# Side-chain choices in a minibinder against a Bacillus thuringiensis PRD protein

The target was a PRD domain-containing protein from Bacillus thuringiensis, and the sequence used may represent just one of its domains. The binding site was mostly helical, with nonpolar patches set among charged and polar side chains.

Target sequence: MQYTEKVRLENLIKCEVVDPKAGELTLTFIGKLYKKYAYTLNSQKVQMLSTHMAIALTRILRKELIEQNFYEEIKTEIKSSPYLAEAKDEITWLSQKLGEEIPDHERAYLYLHYISLLQDINLRKEVTN

Starting binder, 86 residues: QEEKRELKQQLLQELMREFEEAAVEYFRRALAHSDDPSRTRIPEKRTIKLFVRLFRRAFGTNADDDDARRFKSRVKERLEEVIKER

Modelled complex:
Amino acid sequence: MQYTEKVRLENLIKCEVVDPKAGELTLTFIGKLYKKYAYTLNSQKVQMLSTHMAIALTRILRKELIEQNFYEEIKTEIKSSPYLAEAKDEITWLSQKLGEEIPDHERAYLYLHYISLLQDINLRKEVTN
Amino acid sequence: QEEKRELKQQLLQELMREFEEAAVEYFRRALAHSDDPSRTRIPEKRTIKLFVRLFRRAFGTNADDDDARRFKSRVKERLEEVIKER
């Protein structure tokens, strides 16, 4: 699982879509995620999260301007999610390791991907009650 | 340099396909939560709008307007297929 994400990130770095620092930090993040959730992770969603996290971190490192009104369209899904508190904690960790503040519109983008992954994990765990 | 451009193009196509599948999954979940499963136009339009914006954010300068238009068309086609399956 993590090997597949590593190969894609290495290729994205080779073709300069992803900054090497962004790729390395993303792999560390994914490693933490696998330790926490192990075999319950949907590999396609982890691949999506890792790719889009690395691209977002690269935008931040490169100071790329991006449209900021995206947040208003996804705000309801983010605010209503029971996984938002965990997403905030994880993205705060990411910001600390990056050494830069993650702008609100990038945070929202990352929350959306992370929340989607956690929703899928809970659907697959199934309530035994 | 040419190897880098070919690799980038290959990776971008893979990511576009993943976004297409994510849009289909999002739409299926939106329909599953609907009180009236025959009302598909609002969630269809919402899904397309959201994923075109996600596409532009994810790809930025790596994809041109033609890529975005093709992505939108493919997503719409896939969502119409989901509607017909019902």

Binder helix 1 ran from a patch around target N11, L12, C15 and V17, past R8 and M48, to K45 and D120. Helix 2 lay against the target surface around R59, E73 and Y109.

All structures here were predicted, and every verdict on binding came from scoring their interfaces rather than from measurement. Each trial was compared with the parent sequence, meaning the best design up to that point.

## The two contacting helices

Trial 1 made the substitution L11→P in helix 1, and the modelled interface deteriorated severely. The leucine had rested against target N11 and L12, but with proline the binder could not be placed reliably on the target. Proline lacks the amide hydrogen needed for helical hydrogen bonding, so it probably disturbed the helix as well as removing a nonpolar contact. The parent sequence was kept.

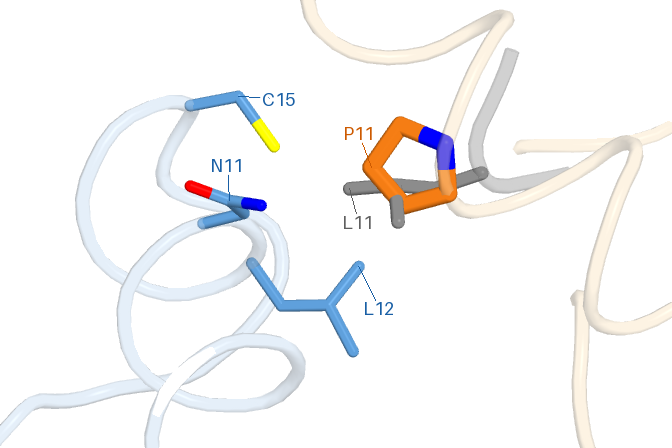
L11→P near target N11, L12 and C15, with the old side chain in gray, the new one in orange and target residues in blue. In every panel, a dashed line is a polar contact in that particular model; the text follows the consensus of the predictions, so the two can differ.

Trial 2, R57→S in helix 2, was predicted to boost binding. The arginine had formed a salt bridge with target E106, hydrogen-bonded to H105 and the E67 backbone, and touched I66, but it had also placed its positive charge near target R59. Serine kept the backbone hydrogen bond to R59 and the contact with Y109, and added a hydrogen bond to target H52. Binder A58 also settled against H52, while some helix 1 contacts were exchanged for others. Relief of charge repulsion and a closer fit plausibly outweighed the arginine's lost interactions. S57 was carried forward.

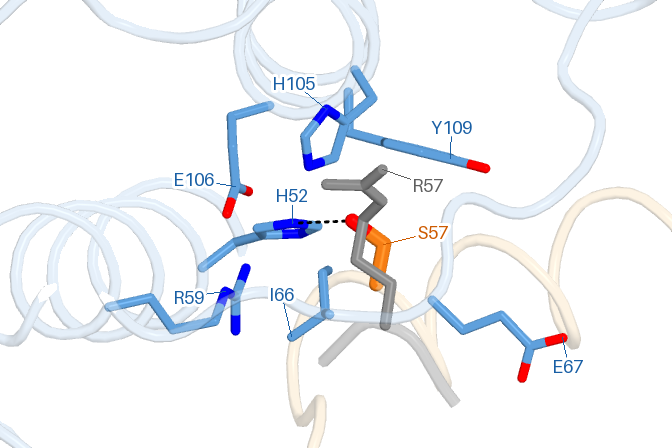
R57→S among target H52, R59, I66, E67, H105, E106 and Y109.

## Helix 3 and the interface margins

In trial 3, L79→M left the score essentially unchanged. Neither side chain at this helix 3 position made lasting contact with the target. Contacts shifted elsewhere, including the loss of binder L7 against target N11, without net effect, and the leucine stayed.

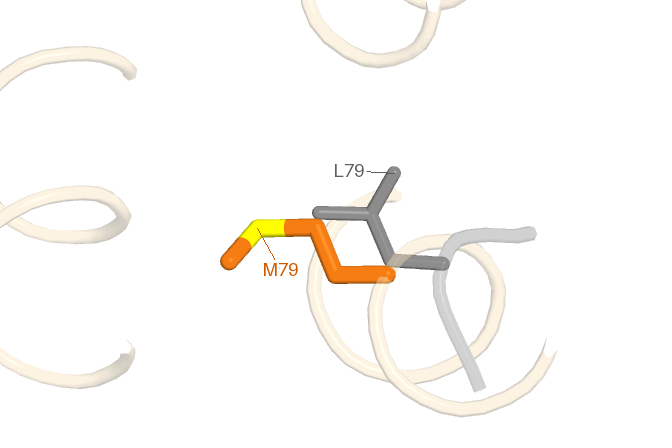
L79→M, with no target residue near enough to be drawn.

Trial 4 combined E3→Y in helix 1 with R56→H in helix 2 and was computed to be neutral. The tyrosine only grazed target K14, where the glutamate had made no regular contact, and position 56 engaged the target in neither form. An aromatic ring at the margin apparently buried too little surface to matter. Neither substitution was retained.

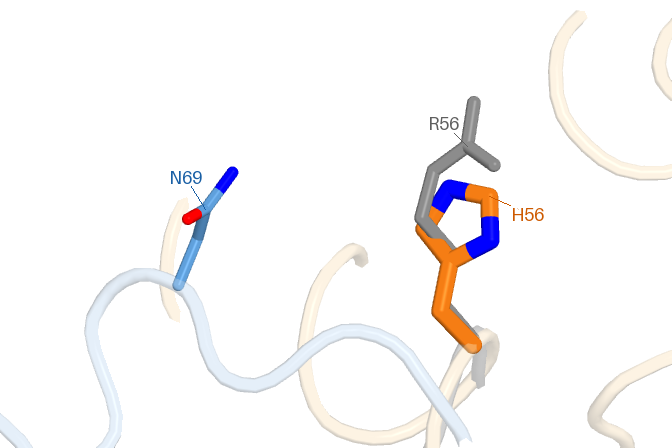
R56→H near target N69.

Trial 5 paired E14→P in helix 1 with A58→V in helix 2, and the design was far inferior by the score. Binder E14 had formed a salt bridge with target R8, whereas proline made no persistent contact. Valine still touched target H52 but lacked the alanine's backbone hydrogen bond to R59. Binder K4 and L7 also lost their respective contacts with target C15 and N11. A proline within the helix was an obvious suspect, although the two effects could not be separated. Both substitutions were discarded.

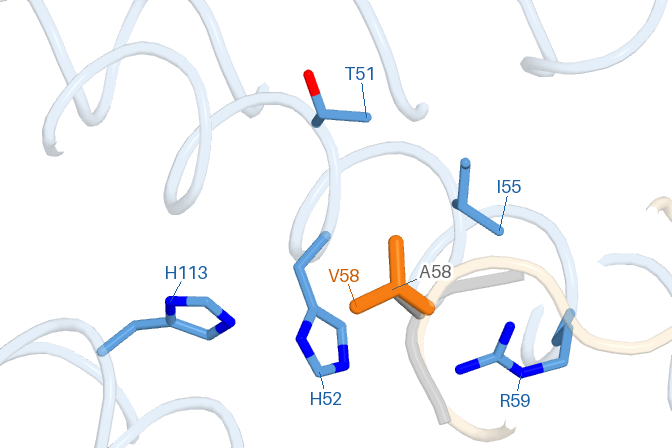
A58→V beside target T51, H52, I55, R59 and H113.

With K76→R in trial 6, the modelled interface held steady. The substitution conserved a positive charge at a helix 3 position that engaged no target residue before or after, so the parent sequence stood.

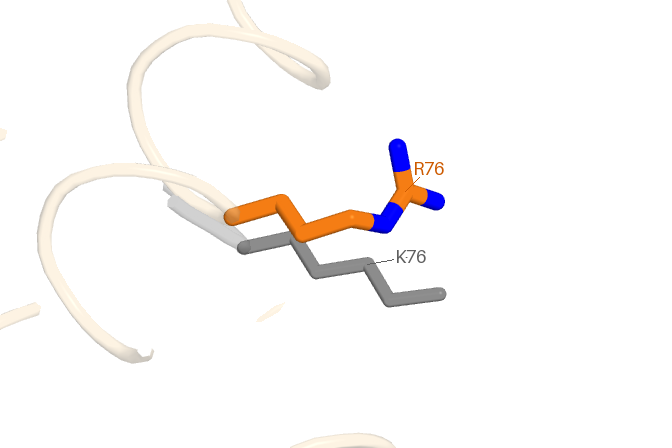
K76→R, with no target residue close enough to appear.

## Charged and nonpolar contacts along helix 1

Trial 7 introduced E14→Y, which was predicted to diminish binding sharply. Tyrosine lay against target R8 and hydrogen-bonded to it, but could not reproduce the glutamate's salt bridge. The binder's K4 again left target C15, and its L7 left N11, while new contacts with target Q44, M48 and I55 did not compensate. Together with trial 5, this suggested that a negative charge facing R8 helped to seat helix 1. E14 was kept.

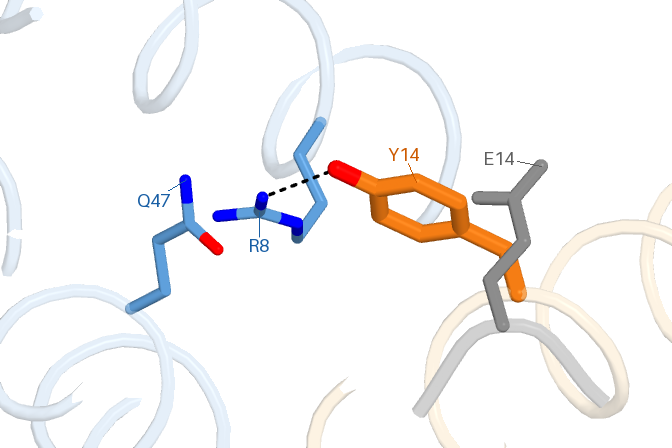
E14→Y next to target R8 and Q47.

The substitution in trial 8, R29→H, made no appreciable difference to predicted binding. Farther along helix 1, the arginine had paired with target D120 while sitting close to the like-charged K45. Histidine maintained no contact with either. An attraction and a repulsion may have been removed together, leaving the balance intact. The arginine remained.

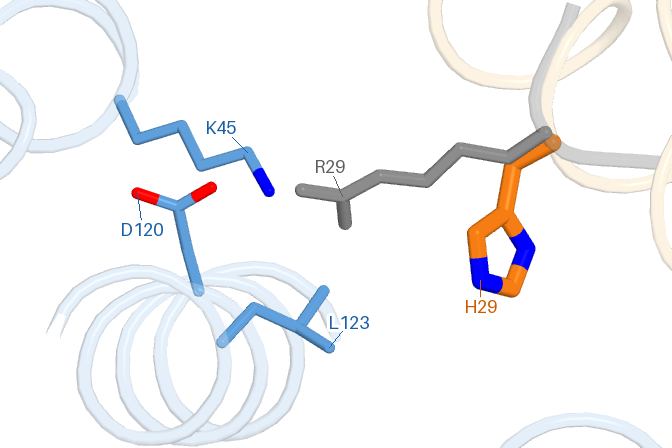
R29→H near target K45, D120 and L123.

Trial 9 brought together L11→W and E18→T, and scored level with the parent sequence. Tryptophan kept the leucine's contact with target L12, gave up N11, and reached V17, T51 and I55, a largely nonpolar surface suited to its ring. Threonine surrendered the glutamate's salt bridge with target R8, instead touching Q44, Q47 and M48 and hydrogen-bonding to Q47. Binder A58 also lost its backbone hydrogen bond to target R59. Gains and losses may have cancelled, but neither substitution was tested alone, and neither was adopted.

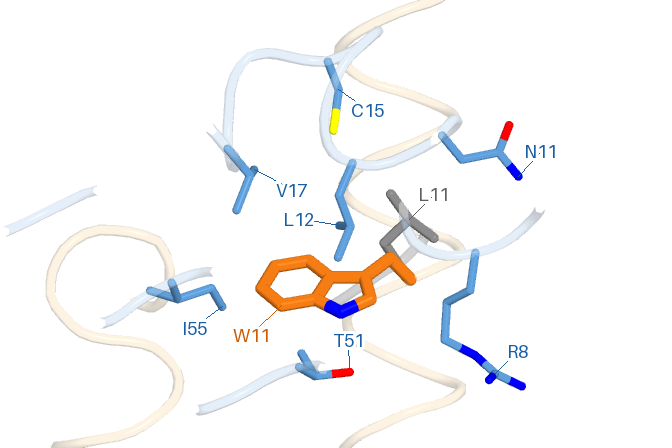
L11→W among target R8, N11, L12, C15, V17, T51 and I55.

## The surface around target M48, E73 and Y109

Trial 10, F19→A in helix 1 with R53→P in helix 2, was computed to be unfavorable. Phenylalanine had covered target M48, which alanine scarcely reached. The arginine had leaned on target F70 and formed a salt bridge with E73, whereas proline only brushed Y109. The backbone hydrogen bond from binder A58 to target R59 disappeared too. Lost nonpolar packing and a strained helix 2 were both plausible causes, and the parent sequence was retained.

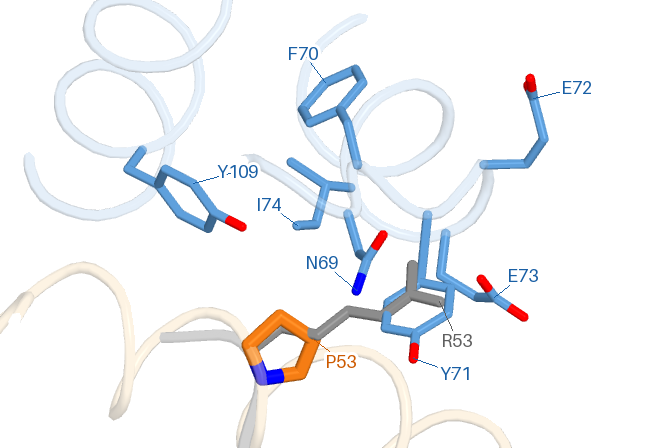
R53→P facing target F70, E73, I74 and Y109.

Trial 11 combined R53→S with N62→H in the loop after helix 2, and the modelled interface improved. Serine gave up the arginine's contacts with target F70 and E73 and hydrogen-bonded to Y109. The salt bridge from binder K49 to E73 went as well. Histidine touched target V17, as asparagine had. A short polar side chain may have suited Y109, or the histidine ring may have covered V17 better, so the credit belonged to the pair. The result also suggested that losing the arginine's contacts was not enough to explain trial 10. Both substitutions entered the parent sequence.

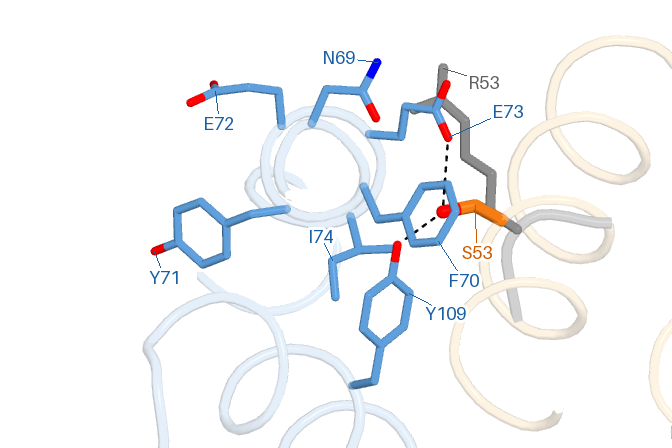
R53→S facing target F70, E73, I74 and Y109.

In trial 12, K49→R in helix 2 neither raised nor lowered the score noticeably. The lysine had by then made only glancing contact with target E73, while arginine lay against it and restored a salt bridge. Such pairs may contribute little when water competes for both charges. K49 stayed.

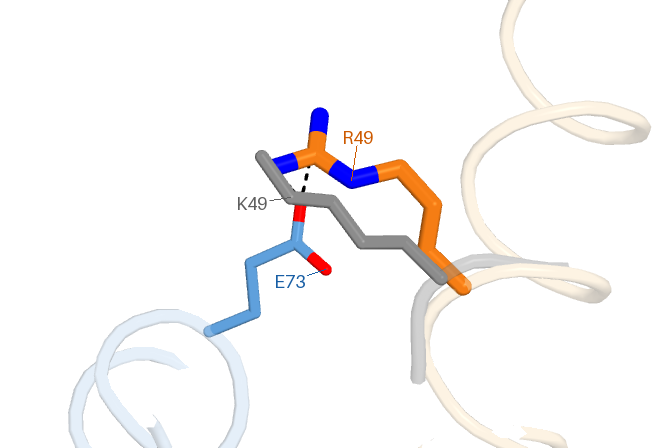
K49→R beside target E73.

Trial 13 made F19→E, and this design was predicted to bind more weakly. Glutamate still touched target M48 and added a hydrogen bond to H52, but the backbone hydrogen bond between binder A58 and target R59 was lost. Placing a carboxylate against methionine probably carried a desolvation cost that the new bond could not repay. A preference for a large nonpolar side chain here would also fit the alanine result in trial 10. F19 was kept.

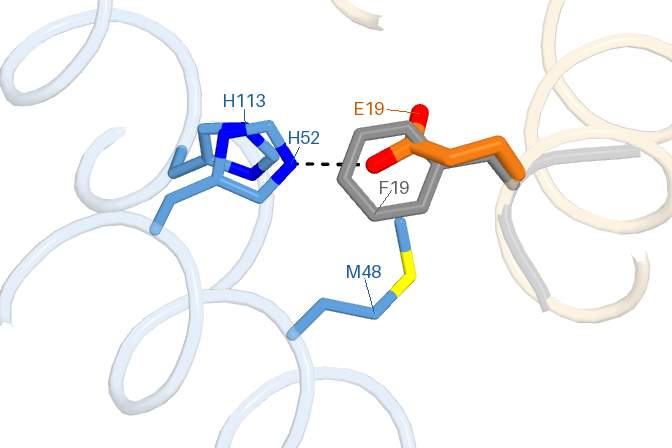
F19→E among target M48, H52 and H113.

## Positions flanking the contact face

Trial 14, M16→A in helix 1, was superior by the score. Neither methionine nor alanine made sustained contact with the target, but nearby binder residues gained partners: L15 met target M48, E18 met Q44, and F19 met H113. The effect therefore appeared indirect. Alanine is small and favors helices, and may have let this stretch settle more closely, although the contacts did not establish a mechanism. A16 was carried forward.

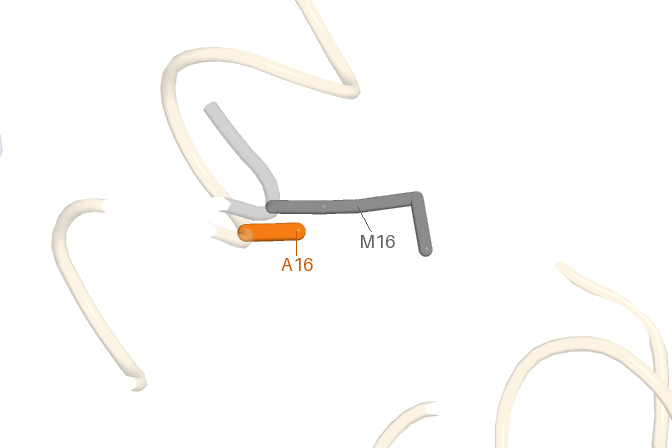
M16→A, with no target residue within drawing distance.

Trial 15 joined T61→D, in the loop after helix 2, with R86→N at the C-terminus, and predicted binding was about the same. Neither position held a target contact before or after. Making the binder more negative at these sites had no evident effect, and the parent sequence stood.

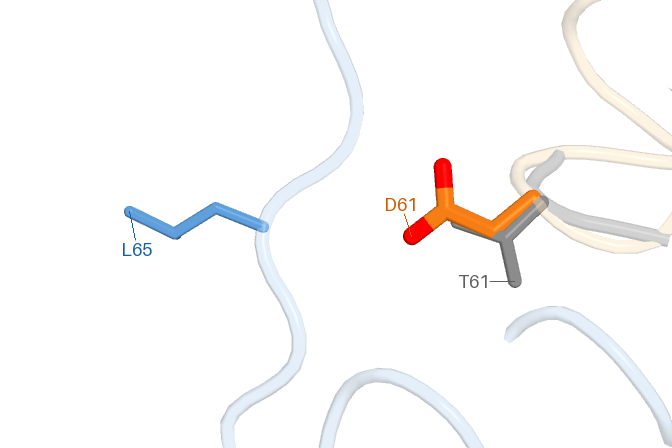
T61→D near target L65.

## Helix 2 near target H52, and helix 1 near D120

With A58→I in trial 16, the modelled interface deteriorated. Isoleucine preserved the alanine's contact with target H52 and its backbone hydrogen bond to R59, and also reached T51 and I55. However, binder L15 and E18 came away from target M48, and binder E25 lost its salt bridge with K45. The bulkier, branched side chain seemed to gain local contacts by displacing helix 1. Valine in trial 5 was consistent with this reading, though confounded by the accompanying proline. The alanine was retained.

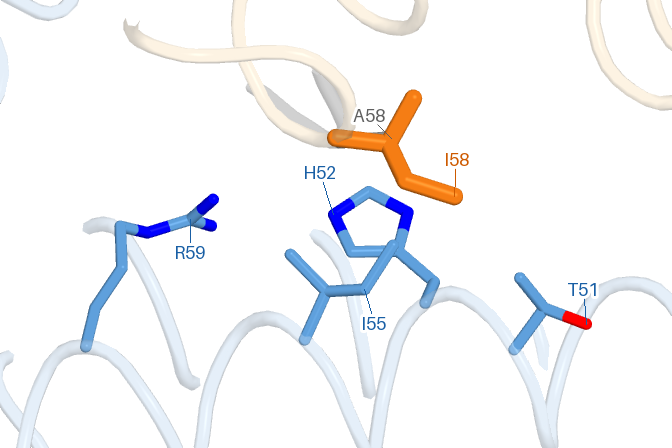
A58→I against target T51, H52, I55 and R59.

Trial 17 paired R29→Y with F59→G in helix 2 and was computed to be strongly unfavorable. Tyrosine exchanged the arginine's salt bridge with target D120 and its proximity to K45 for a hydrogen bond to Q119 and contact with L123. Binder F59 had only skimmed target R59, and glycine made no stable contact. Binder L15 also left target M48, and A58 lost its backbone hydrogen bond to target R59. Since histidine had been tolerated at position 29, the missing salt bridge was an unlikely explanation. Glycine may have loosened helix 2 and the binder's own packing, but a penalty from tyrosine could not be excluded. Neither substitution was kept.

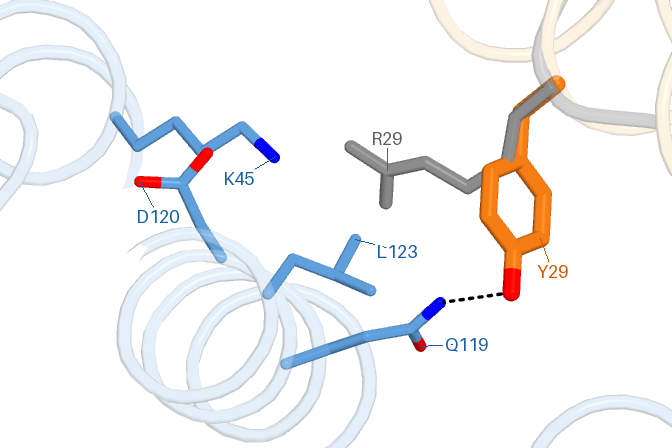
R29→Y among target K45, Q119, D120 and L123.

## The complete interface

The best design was the one from trial 14, carrying M16→A, R53→S, R57→S and N62→H. It was predicted to bind much more tightly than the starting binder, and its interface was modelled with confidence.

Final sequence: QEEKRELKQQLLQELAREFEEAAVEYFRRALAHSDDPSRTRIPEKRTIKLFVSLFRSAFGTHADDDDARRFKSRVKERLEEVIKER

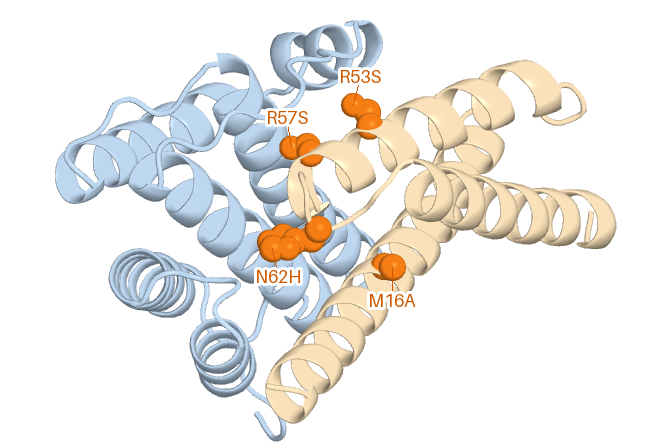
The final complex, with the target in pale blue, the binder in pale orange and the side chains that differ from the start as orange spheres.

On helix 1, the predictions favored nonpolar side chains along the contact face, with binder L7 and L11 against the target patch around N11, L12 and C15, and binder L15 and F19 against target M48. They favored glutamate at position 14, facing target R8, and a large nonpolar residue at 19. Alanine was preferred to methionine at 16, just off the interface.

On helix 2, they favored small side chains near target H52, R59 and Y109: serine at 57, alanine at 58, and serine at 53 together with histidine at 62, which lay against target V17. Salt bridges to target E73 and D120 appeared dispensable, and conservative substitutions in helix 3 offered nothing.

The predictions argued against arginine at 57, branched bulk at 58, tyrosine at 14, glutamate at 19 and proline within the contacting helices. Glycine at 59 was also suspect, although it was only tried alongside another substitution. Overall, the modelled target favored a close fit to both helices over extra contacts from any one side chain.